The target is the type II toxin-antitoxin system death-on-curing family toxin from Oerskovia.

Target sequence: MTRYVTLTEAMAVVDRNSWHVRDLGLLDSVCQRPRARMYDVELYEGLDLKAATIMDSANRLHPLHDGNKRLSLILVHVFYALNGRRLVGDQIEMADFVIEVADTHLPLEKMSEWLDAHTRERRG
Starting nanobody: QVQLVESGGGLVQAGGSLRLSCAASGRTISDYIVGWFRQAPGKERDIVAAILNVAAPGYYADSVKGRFTISRDNAKNTVYLQMNSLKPEDTAVYYCNANNDFDGTRGEGQSWGQGTQVTVSS

Here is the predicted structure of the unmutated complex.
Amino acid sequence: MTRYVTLTEAMAVVDRNSWHVRDLGLLDSVCQRPRARMYDVELYEGLDLKAATIMDSANRLHPLHDGNKRLSLILVHVFYALNGRRLVGDQIEMADFVIEVADTHLPLEKMSEWLDAHTRERRG
Amino acid sequence: QVQLVESGGGLVQAGGSLRLSCAASGRTISDYIVGWFRQAPGKERDIVAAILNVAAPGYYADSVKGRFTISRDNAKNTVYLQMNSLKPEDTAVYYCNANNDFDGTRGEGQSWGQGTQVTVSS
Repeated sequence: MTRYVTLTEAMAVVDRNSWHVRDLGLLDSVCQRPRARMYDVELYEGLDLKAATIMDSANRLHPLHDGNKRLSLILVHVFYALNGRRLVGDQIEMADFVIEVADTHLPLEKMSEWLDAHTRERRG
Repeated sequence: QVQLVESGGGLVQAGGSLRLSCAASGRTISDYIVGWFRQAPGKERDIVAAILNVAAPGYYADSVKGRFTISRDNAKNTVYLQMNSLKPEDTAVYYCNANNDFDGTRGEGQSWGQGTQVTVSS
């Protein structure tokens, strides 16, 4: 069963980094999108596509006054950790990816492919 | 319970356009995830597009991306499906669905419309 980042957990990340929420409703939207369902259809199937929605939404909606790119990456790290995975790669590689997502609105499918290539199962 | 009425279907030539409407009554449609499904004869009902009840880009099935656009007009309590560049494969009955059950722990909060026929000729 997939575990999701809650608004409370997202606010803890925000507070720990001394960031300032611009719109709490938009931050809630970032947290809720990965679990969206329509009738009997889960709209975003699989951990990588769900993570892509988090990163896309945080960078598209700008729930914070500043730090949305960093927020998106931290929330994706948290999301994977909740689900027994870890995001791997160096800081430059991760930063370049987030910048591309924010600047080009990279399609979710392309984001999912990148994330699949940069995640590993956590030692458990 | 929200009540839904679809309209805007019809016969159109390949390459043409149609706009479907899903008019809601009884409840405010903005509280729901609203989606369009379609069913061709002998096939299962498939999701086409959905608009979330939170701020987010619309969801689209791969077969319609770039050609269909879902939108919402809260003042008219209506959701639209703009269908461009129609193909014979798009021929189906199109159904509107509204759902406000995000995680499946709430009671059933979904409704279906009656359907509207779209026929795309070559």

Every structure and every binding effect described here was computed, not measured.

## Round 1: Ala55→Phe

Ala55 sits in CDR2 of the binder (residues are counted straight along the chain, not by an antibody scheme). In the starting design its backbone hydrogen-bonded to the target's Ser29, and its small side chain rested against the target's Leu61. The replacement put a large aromatic ring there.

The predicted binding scored below the starting design, which remained the current lead. Phe55 did touch more of the target's helical surface, reaching Ser29, Arg33, Ser57 and Leu61, but the backbone hydrogen bond was gone and neighboring Val54 lost its contact with Ser29. The likely reason is bulk: the ring gained surface at its neighbors' expense.

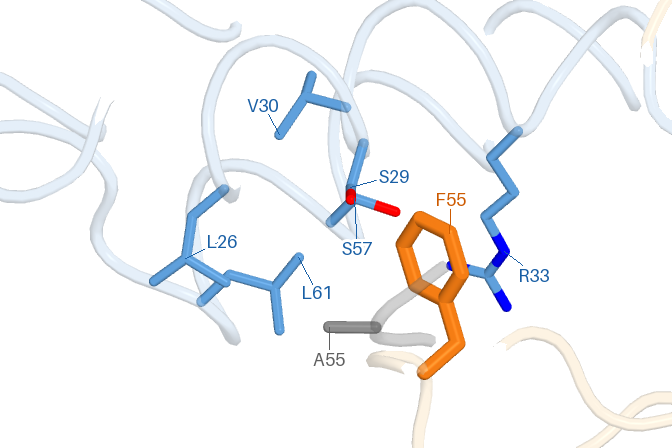
Close-up of Ala55→Phe, with the old side chain in gray, the new one in orange, and target residues Leu26, Ser29, Val30, Arg33, Ser57 and Leu61 in blue. Dashes in these pictures mark polar contacts in a single prediction; a bond that most other predictions lack is treated as absent in the text.

## Round 2: Ala56→Leu

One position along CDR2, Ala56 touched only Arg33 of the target. The replacement lengthened this side chain while keeping it nonpolar.

This design was predicted to bind far better than the starting design and became the current lead. Leu56 kept the contact with Arg33 and added Ser57, Arg60 and Leu61. Pro57 let go of Arg33, a small loss by comparison. The larger nonpolar side chain probably covers surface that alanine was too short to reach, including the greasy Leu61 and the carbon-rich stretches of the two arginines.

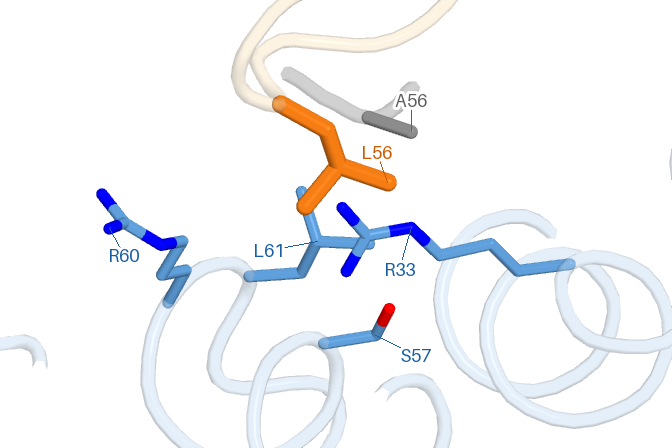
Close-up of Ala56→Leu, with target residues Arg33, Ser57, Arg60 and Leu61.

## Round 3: Asn53→Trp

Asn53, also in CDR2, had no lasting contact with the target. The replacement exchanged a small polar side chain for the largest aromatic one.

The prediction came out above the current lead, so Trp53 was carried forward. It formed a hydrogen bond to the target's Ser29 and lay against Gln32, Arg33 and Ala36. Two contacts elsewhere disappeared: Ala50 with Leu43, and Phe102 with Gln32. Tryptophan offers both a broad nonpolar face and a polar N–H group, which may suit this mixed surface.

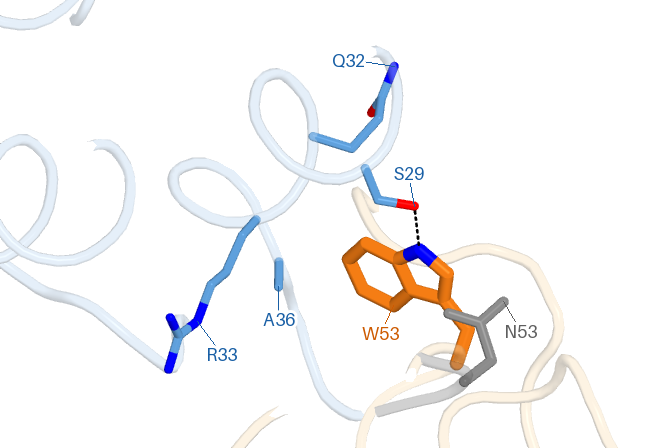
Close-up of Asn53→Trp, with target residues Ser29, Gln32, Arg33 and Ala36.

## Round 4: Ile33→Phe

Ile33 lies in CDR1 and rested against the target's Met38, in a loop. The replacement kept the position nonpolar but made it larger and aromatic.

On its own, this change scored below the current lead and was set aside. Phe33 nevertheless touched more of the target than isoleucine had: Ala36, Arg37, Met38 and Leu43. The contacts do not explain the drop.

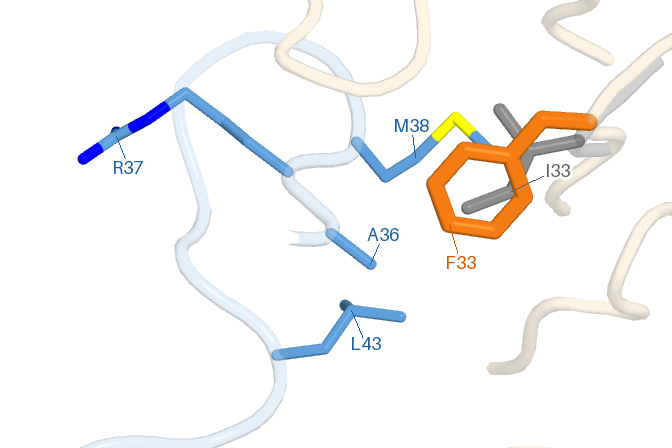
Close-up of Ile33→Phe, with target residues Ala36, Arg37, Met38 and Leu43.

## Round 5: Leu56→Ile

Leu56, introduced in round 2, touched Arg33, Ser57, Arg60 and Leu61. Isoleucine has the same number of atoms and is just as nonpolar, but it branches closer to the backbone.

The predicted binding fell far below the current lead, which stayed unchanged. Ile56 held on to Arg33, Arg60 and Leu61 but lost Ser57. Since size and polarity hardly differ, side-chain shape is the likeliest cause, though one lost contact seems little to account for so large a drop.

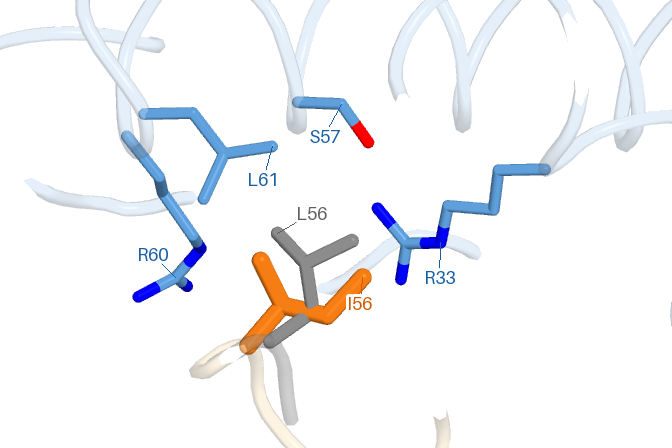
Close-up of Leu56→Ile, with target residues Arg33, Ser57, Arg60 and Leu61.

## Round 6: Pro57→Gln + Tyr59→Val + Phe102→Gln

Three binder positions changed together. In CDR2, Pro57 touched the target's Arg60 and Tyr59 touched Leu43. In CDR3, Phe102 shared a backbone-to-backbone hydrogen bond with Arg37.

The combination scored far below the current lead and was dropped. Gln57 hydrogen-bonded through its side chain to the backbone of the target's Leu106 and Leu108, and Val59 touched Leu43 and Tyr44. Against that, the backbone bond at position 102 vanished, and Trp53 lost Arg33 and Ala36. Those losses may outweigh the new polar contacts, but the round cannot say which replacement did the harm.

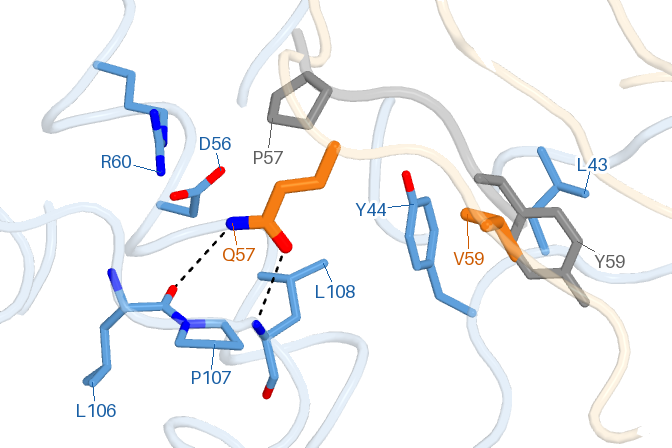
Close-up of Pro57→Gln and Tyr59→Val, with target residues Leu43, Tyr44, Asp56, Arg60, Leu106, Pro107 and Leu108.

## Round 7: Ile33→Phe + Ala55→Pro + Asn99→Gln

The CDR1 replacement from round 4 returned with two partners. Ile33 touched Met38; Ala55, in CDR2, had only a marginal contact with Leu61; and Asn99, in CDR3, only brushed Met38 and Tyr39.

Together the three scored above the current lead and became the new one. Phe33 touched Ala36, Met38 and Leu43, Pro55 settled against Leu61, and the side chain of Gln99 hydrogen-bonded to the backbone of Arg37 and Tyr39 while also touching Met38. Glutamine's extra length probably helps it reach that loop. Because Ile33→Phe alone had scored lower against the same lead, the gain depends on the other replacements or on the combination.

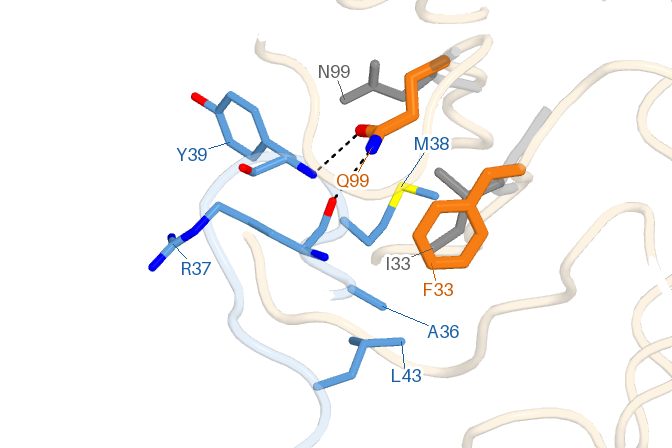
Close-up of Ile33→Phe and Asn99→Gln, with target residues Ala36, Arg37, Met38, Tyr39 and Leu43.

## Round 8: Pro57→Asp + Tyr59→Met + Gly104→Trp

Pro57 still touched Arg60, and Tyr59 still touched Leu43. Gly104, in CDR3, made only slight contact with Arg37.

The predicted binding was far below the current lead, so none of the three was kept. Trp104 gained contact with Tyr39 and a side-chain hydrogen bond to its backbone, and the backbone at Asp57 bonded to Arg33. But Asp57 also placed its negative charge near the target's Asp56, Met59 kept only a faint touch on Leu43, and Gln99 lost its bond to the backbone of Tyr39. Charge repulsion at position 57 is a plausible contributor, not an isolated cause.

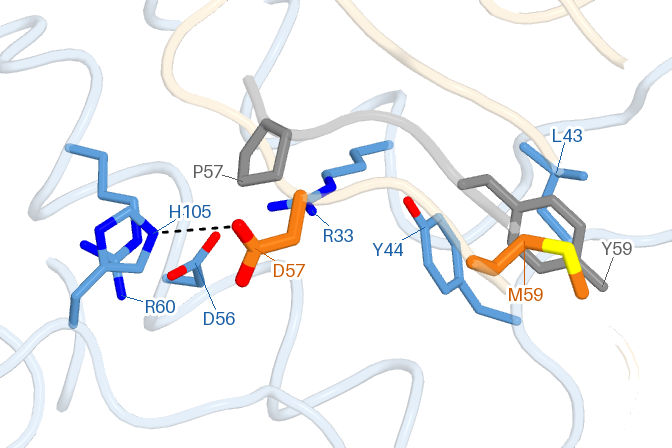
Close-up of Pro57→Asp and Tyr59→Met, with target residues Arg33, Leu43, Tyr44, Asp56, Arg60 and His105.

## Round 9: Phe33→Tyr

Phe33, now part of the lead, touched Ala36, Met38 and Leu43. Tyrosine keeps the ring and adds a hydroxyl group.

This replacement scored below the current lead and was not adopted. Tyr33 touched the same three residues, with no new hydrogen bond to the target. The added polar group may therefore carry a cost without a return in this largely nonpolar patch.

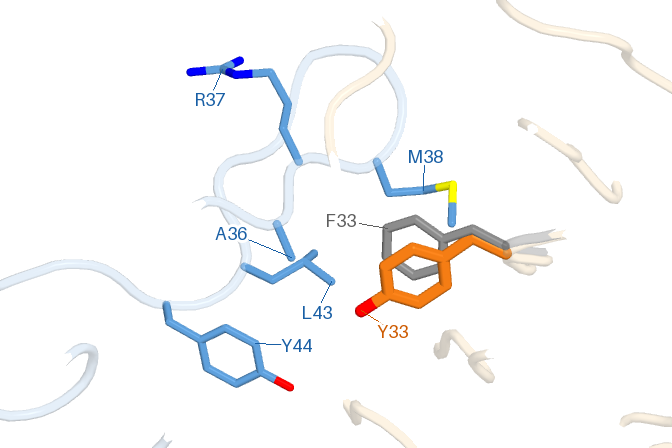
Close-up of Phe33→Tyr, with target residues Ala36, Arg37, Met38, Leu43 and Tyr44.

## Round 10: Pro57→Leu

Here position 57 changed alone. Pro57 touched Arg60; leucine is also nonpolar, but more flexible.

The design scored far below the current lead, which stood. Leu57 touched Arg33 and Leu61, yet its neighbors lost ground: Val54 left Ser29, Pro55 left Leu61, and Leu56 left Arg33. Proline restrains the backbone, so losing it may have let this part of CDR2 shift.

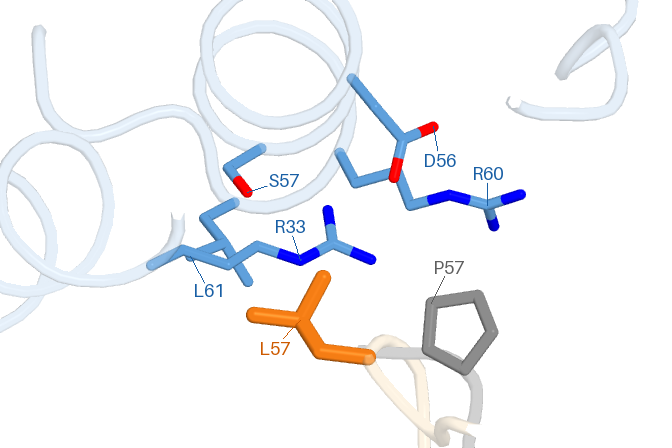
Close-up of Pro57→Leu, with target residues Arg33, Asp56, Ser57, Arg60 and Leu61.

## Round 11: Asn97→His

Asn97, in CDR3, touched Met38. Histidine is larger and has an aromatic ring.

The prediction was level with the current lead, and Asn97 was retained. His97 kept Met38 and added Tyr39, while Gln110 lost its own contact with Tyr39. One contact seems to have been traded for another.

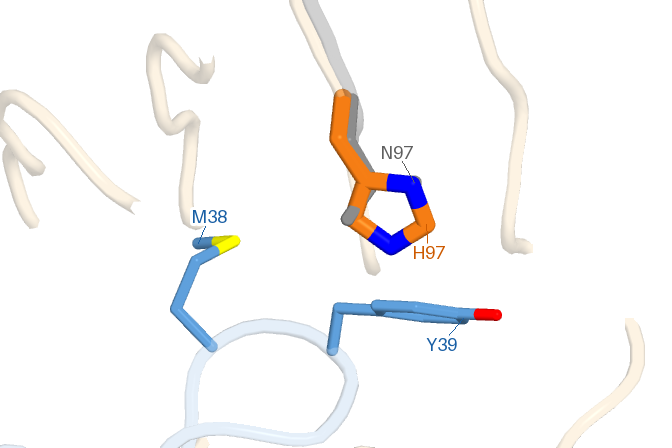
Close-up of Asn97→His, with target residues Met38 and Tyr39.

## Round 12: Val34→Ile

Val34, in CDR1, came only marginally close to Met38. The replacement added a single carbon.

It made practically no difference to the predicted binding, and the current lead was kept. Ile34 had the same marginal contact, which fits a position at the edge of the interface.

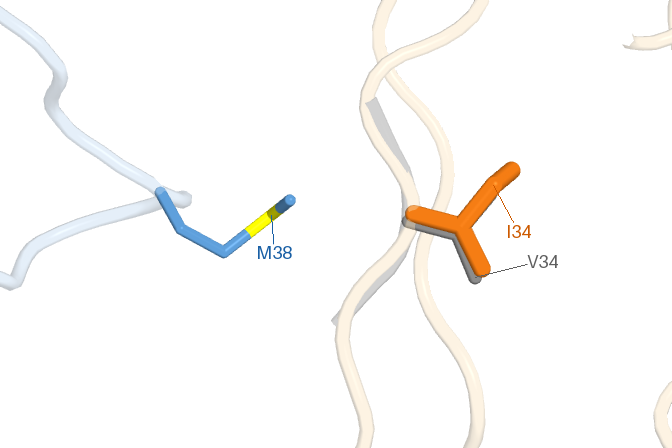
Close-up of Val34→Ile, with target residue Met38.

## Round 13: Leu56→Ala + Phe102→Tyr + Gln110→Thr

Leu56 touched Arg33, Ser57, Arg60 and Leu61. In CDR3, Phe102 lay against Ser29, Gln32 and Arg33 and kept its backbone bond with Arg37, while Gln110 touched Tyr39.

The trio scored far below the current lead and was rejected. Ala56 retained only traces of contact with Arg33 and Arg60, and Thr110 lost the target altogether. Tyr102 kept the backbone bond and touched Gln32 and Arg35. The shortened side chain at position 56 is a likely contributor, given round 2, but the three effects were not separated.

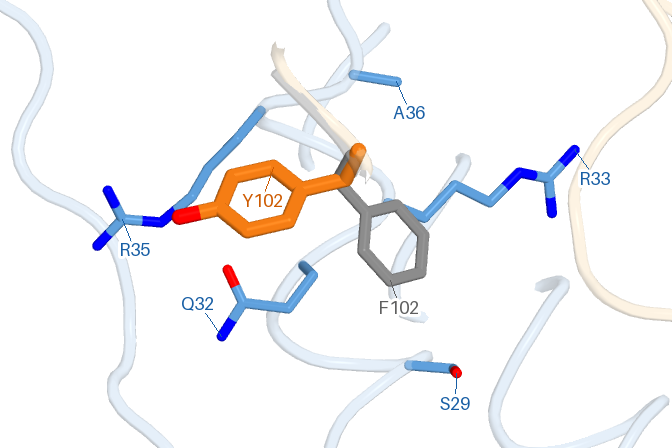
Close-up of Phe102→Tyr, with target residues Ser29, Gln32, Arg33, Arg35 and Ala36.

## Round 14: Phe33→Val + Phe102→Pro + Asp103→Lys

Phe33 touched Ala36, Met38 and Leu43; Phe102 had the contacts described in round 13; and Asp103, in CDR3, was only loosely near Arg35 and Arg37.

Overall, this set matched the current lead in predicted binding and was not carried forward. Val33 kept only faint contact, and Pro102 kept the backbone bond but lost its side-chain contacts. Lys103 touched Arg35 despite their like charges. Ala50 regained Met38 and Leu43, and Trp53 touched Ser29, which may have offset the losses.

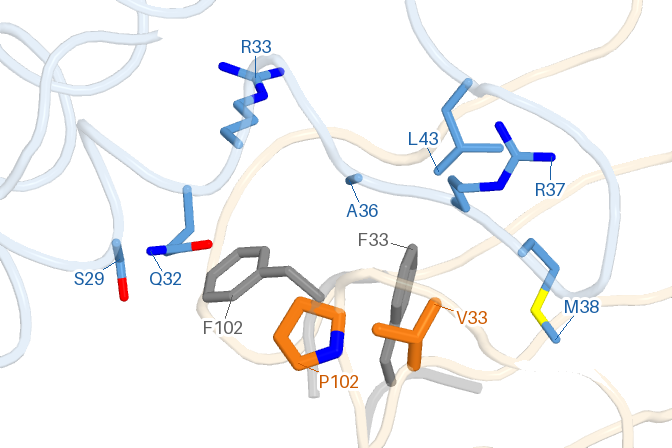
Close-up of Phe102→Pro and Phe33→Val, with target residues Ser29, Gln32, Arg33, Ala36, Arg37, Met38 and Leu43.

## Round 15: Leu56→Asp

Leu56 again began with its four contacts: Arg33, Ser57, Arg60 and Leu61. Aspartate is shorter and negatively charged, which might seem attractive beside two arginines.

The predicted binding dropped far below the current lead, and Leu56 stayed. Asp56 made no lasting contact with the target, not even a salt bridge, and Val54 lost Ser29 and Leu61. The likely reason is that nonpolar contact was given up with no charge pairing to replace it.

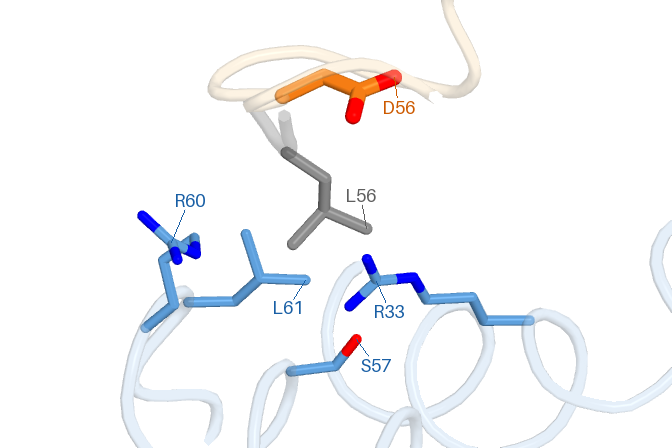
Close-up of Leu56→Asp, with target residues Arg33, Ser57, Arg60 and Leu61.

## Round 16: Pro57→Tyr

Pro57 touched only Arg60. Tyrosine brought a large aromatic side chain to the same point in CDR2.

It scored far below the current lead, so Pro57 was retained. Tyr57 touched Arg33, Ser57, Arg60 and Leu61, but Leu56 lost Arg33 and Ser57, and Val54 lost Ser29. The bulky ring appears to have taken over surface its neighbors had been using.

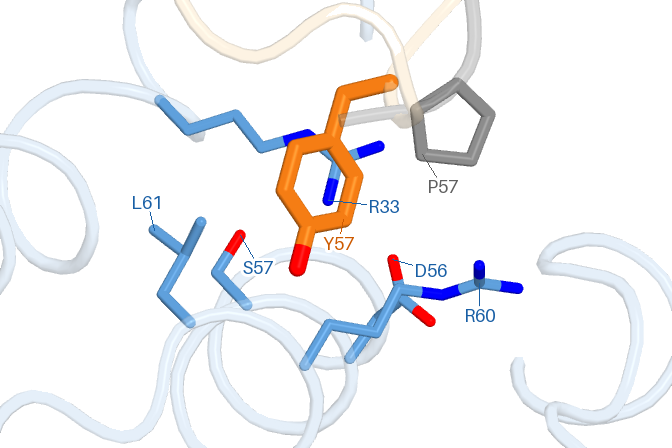
Close-up of Pro57→Tyr, with target residues Arg33, Asp56, Ser57, Arg60 and Leu61.

## The final design

The best design overall was the lead from round 7. It carries Ile33→Phe, Asn53→Trp, Ala55→Pro, Ala56→Leu and Asn99→Gln, and its predicted binding is far above that of the starting nanobody.

Final nanobody: QVQLVESGGGLVQAGGSLRLSCAASGRTISDYFVGWFRQAPGKERDIVAAILWVPLPGYYADSVKGRFTISRDNAKNTVYLQMNSLKPEDTAVYYCNAQNDFDGTRGEGQSWGQGTQVTVSS

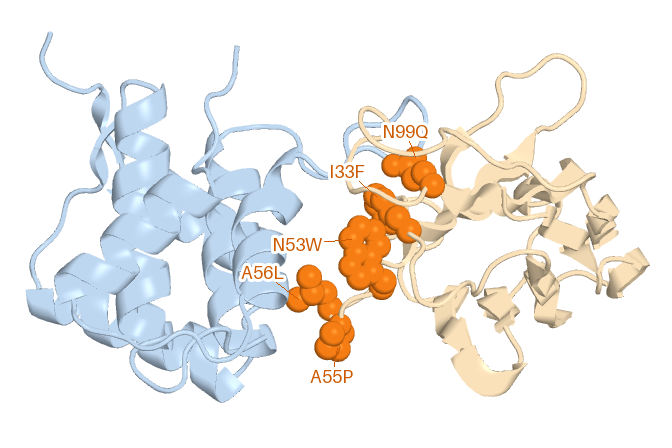
The whole final complex, with the target in pale blue, the binder in pale orange, and the side chains that differ from the start as orange spheres.

## What this target wants from a binder

The predictions favor a nonpolar CDR2 surface against the target's helices, with leucine at position 56 as its center. Alanine there was far weaker at the outset, isoleucine and aspartate each cost a great deal, and a return to alanine failed in company. Leucine's length and shape both seem to matter beside Arg33, Ser57, Arg60 and Leu61.

Position 57 is best left as proline. Leucine and tyrosine each scored far lower alone, as did glutamine and aspartate within combinations. New contacts at 57 did not make up for whatever was lost, and a restrained backbone is the simplest explanation. At 55, phenylalanine was unfavorable in the starting design, while proline belongs to a successful trio without individual proof. Tryptophan at 53 helped when introduced, though its contacts do not appear among the steady ones in the final model.

Against the loop from Ala36 to Leu43, position 33 calls for a nonpolar side chain, but which one depends on context: phenylalanine lost alone and won in company, tyrosine was worse than phenylalanine, and valine held level within a set. Glutamine at 99 is promising for its bonds to the loop's backbone, though it was never tested alone. At 102, the backbone bond with Arg37 looks worth preserving; the side chain's own value is unsettled. Positions 34 and 97 tolerated the modest changes tried.

Phe37, Ile47 and Trp112 also line this loop, and Lys65 forms a salt bridge with the target's Glu109. None of them was varied, so keeping them is prudent rather than proven. Above all, the predictions caution against judging a replacement by its own contacts alone: several side chains touched more of the target while the design as a whole scored lower.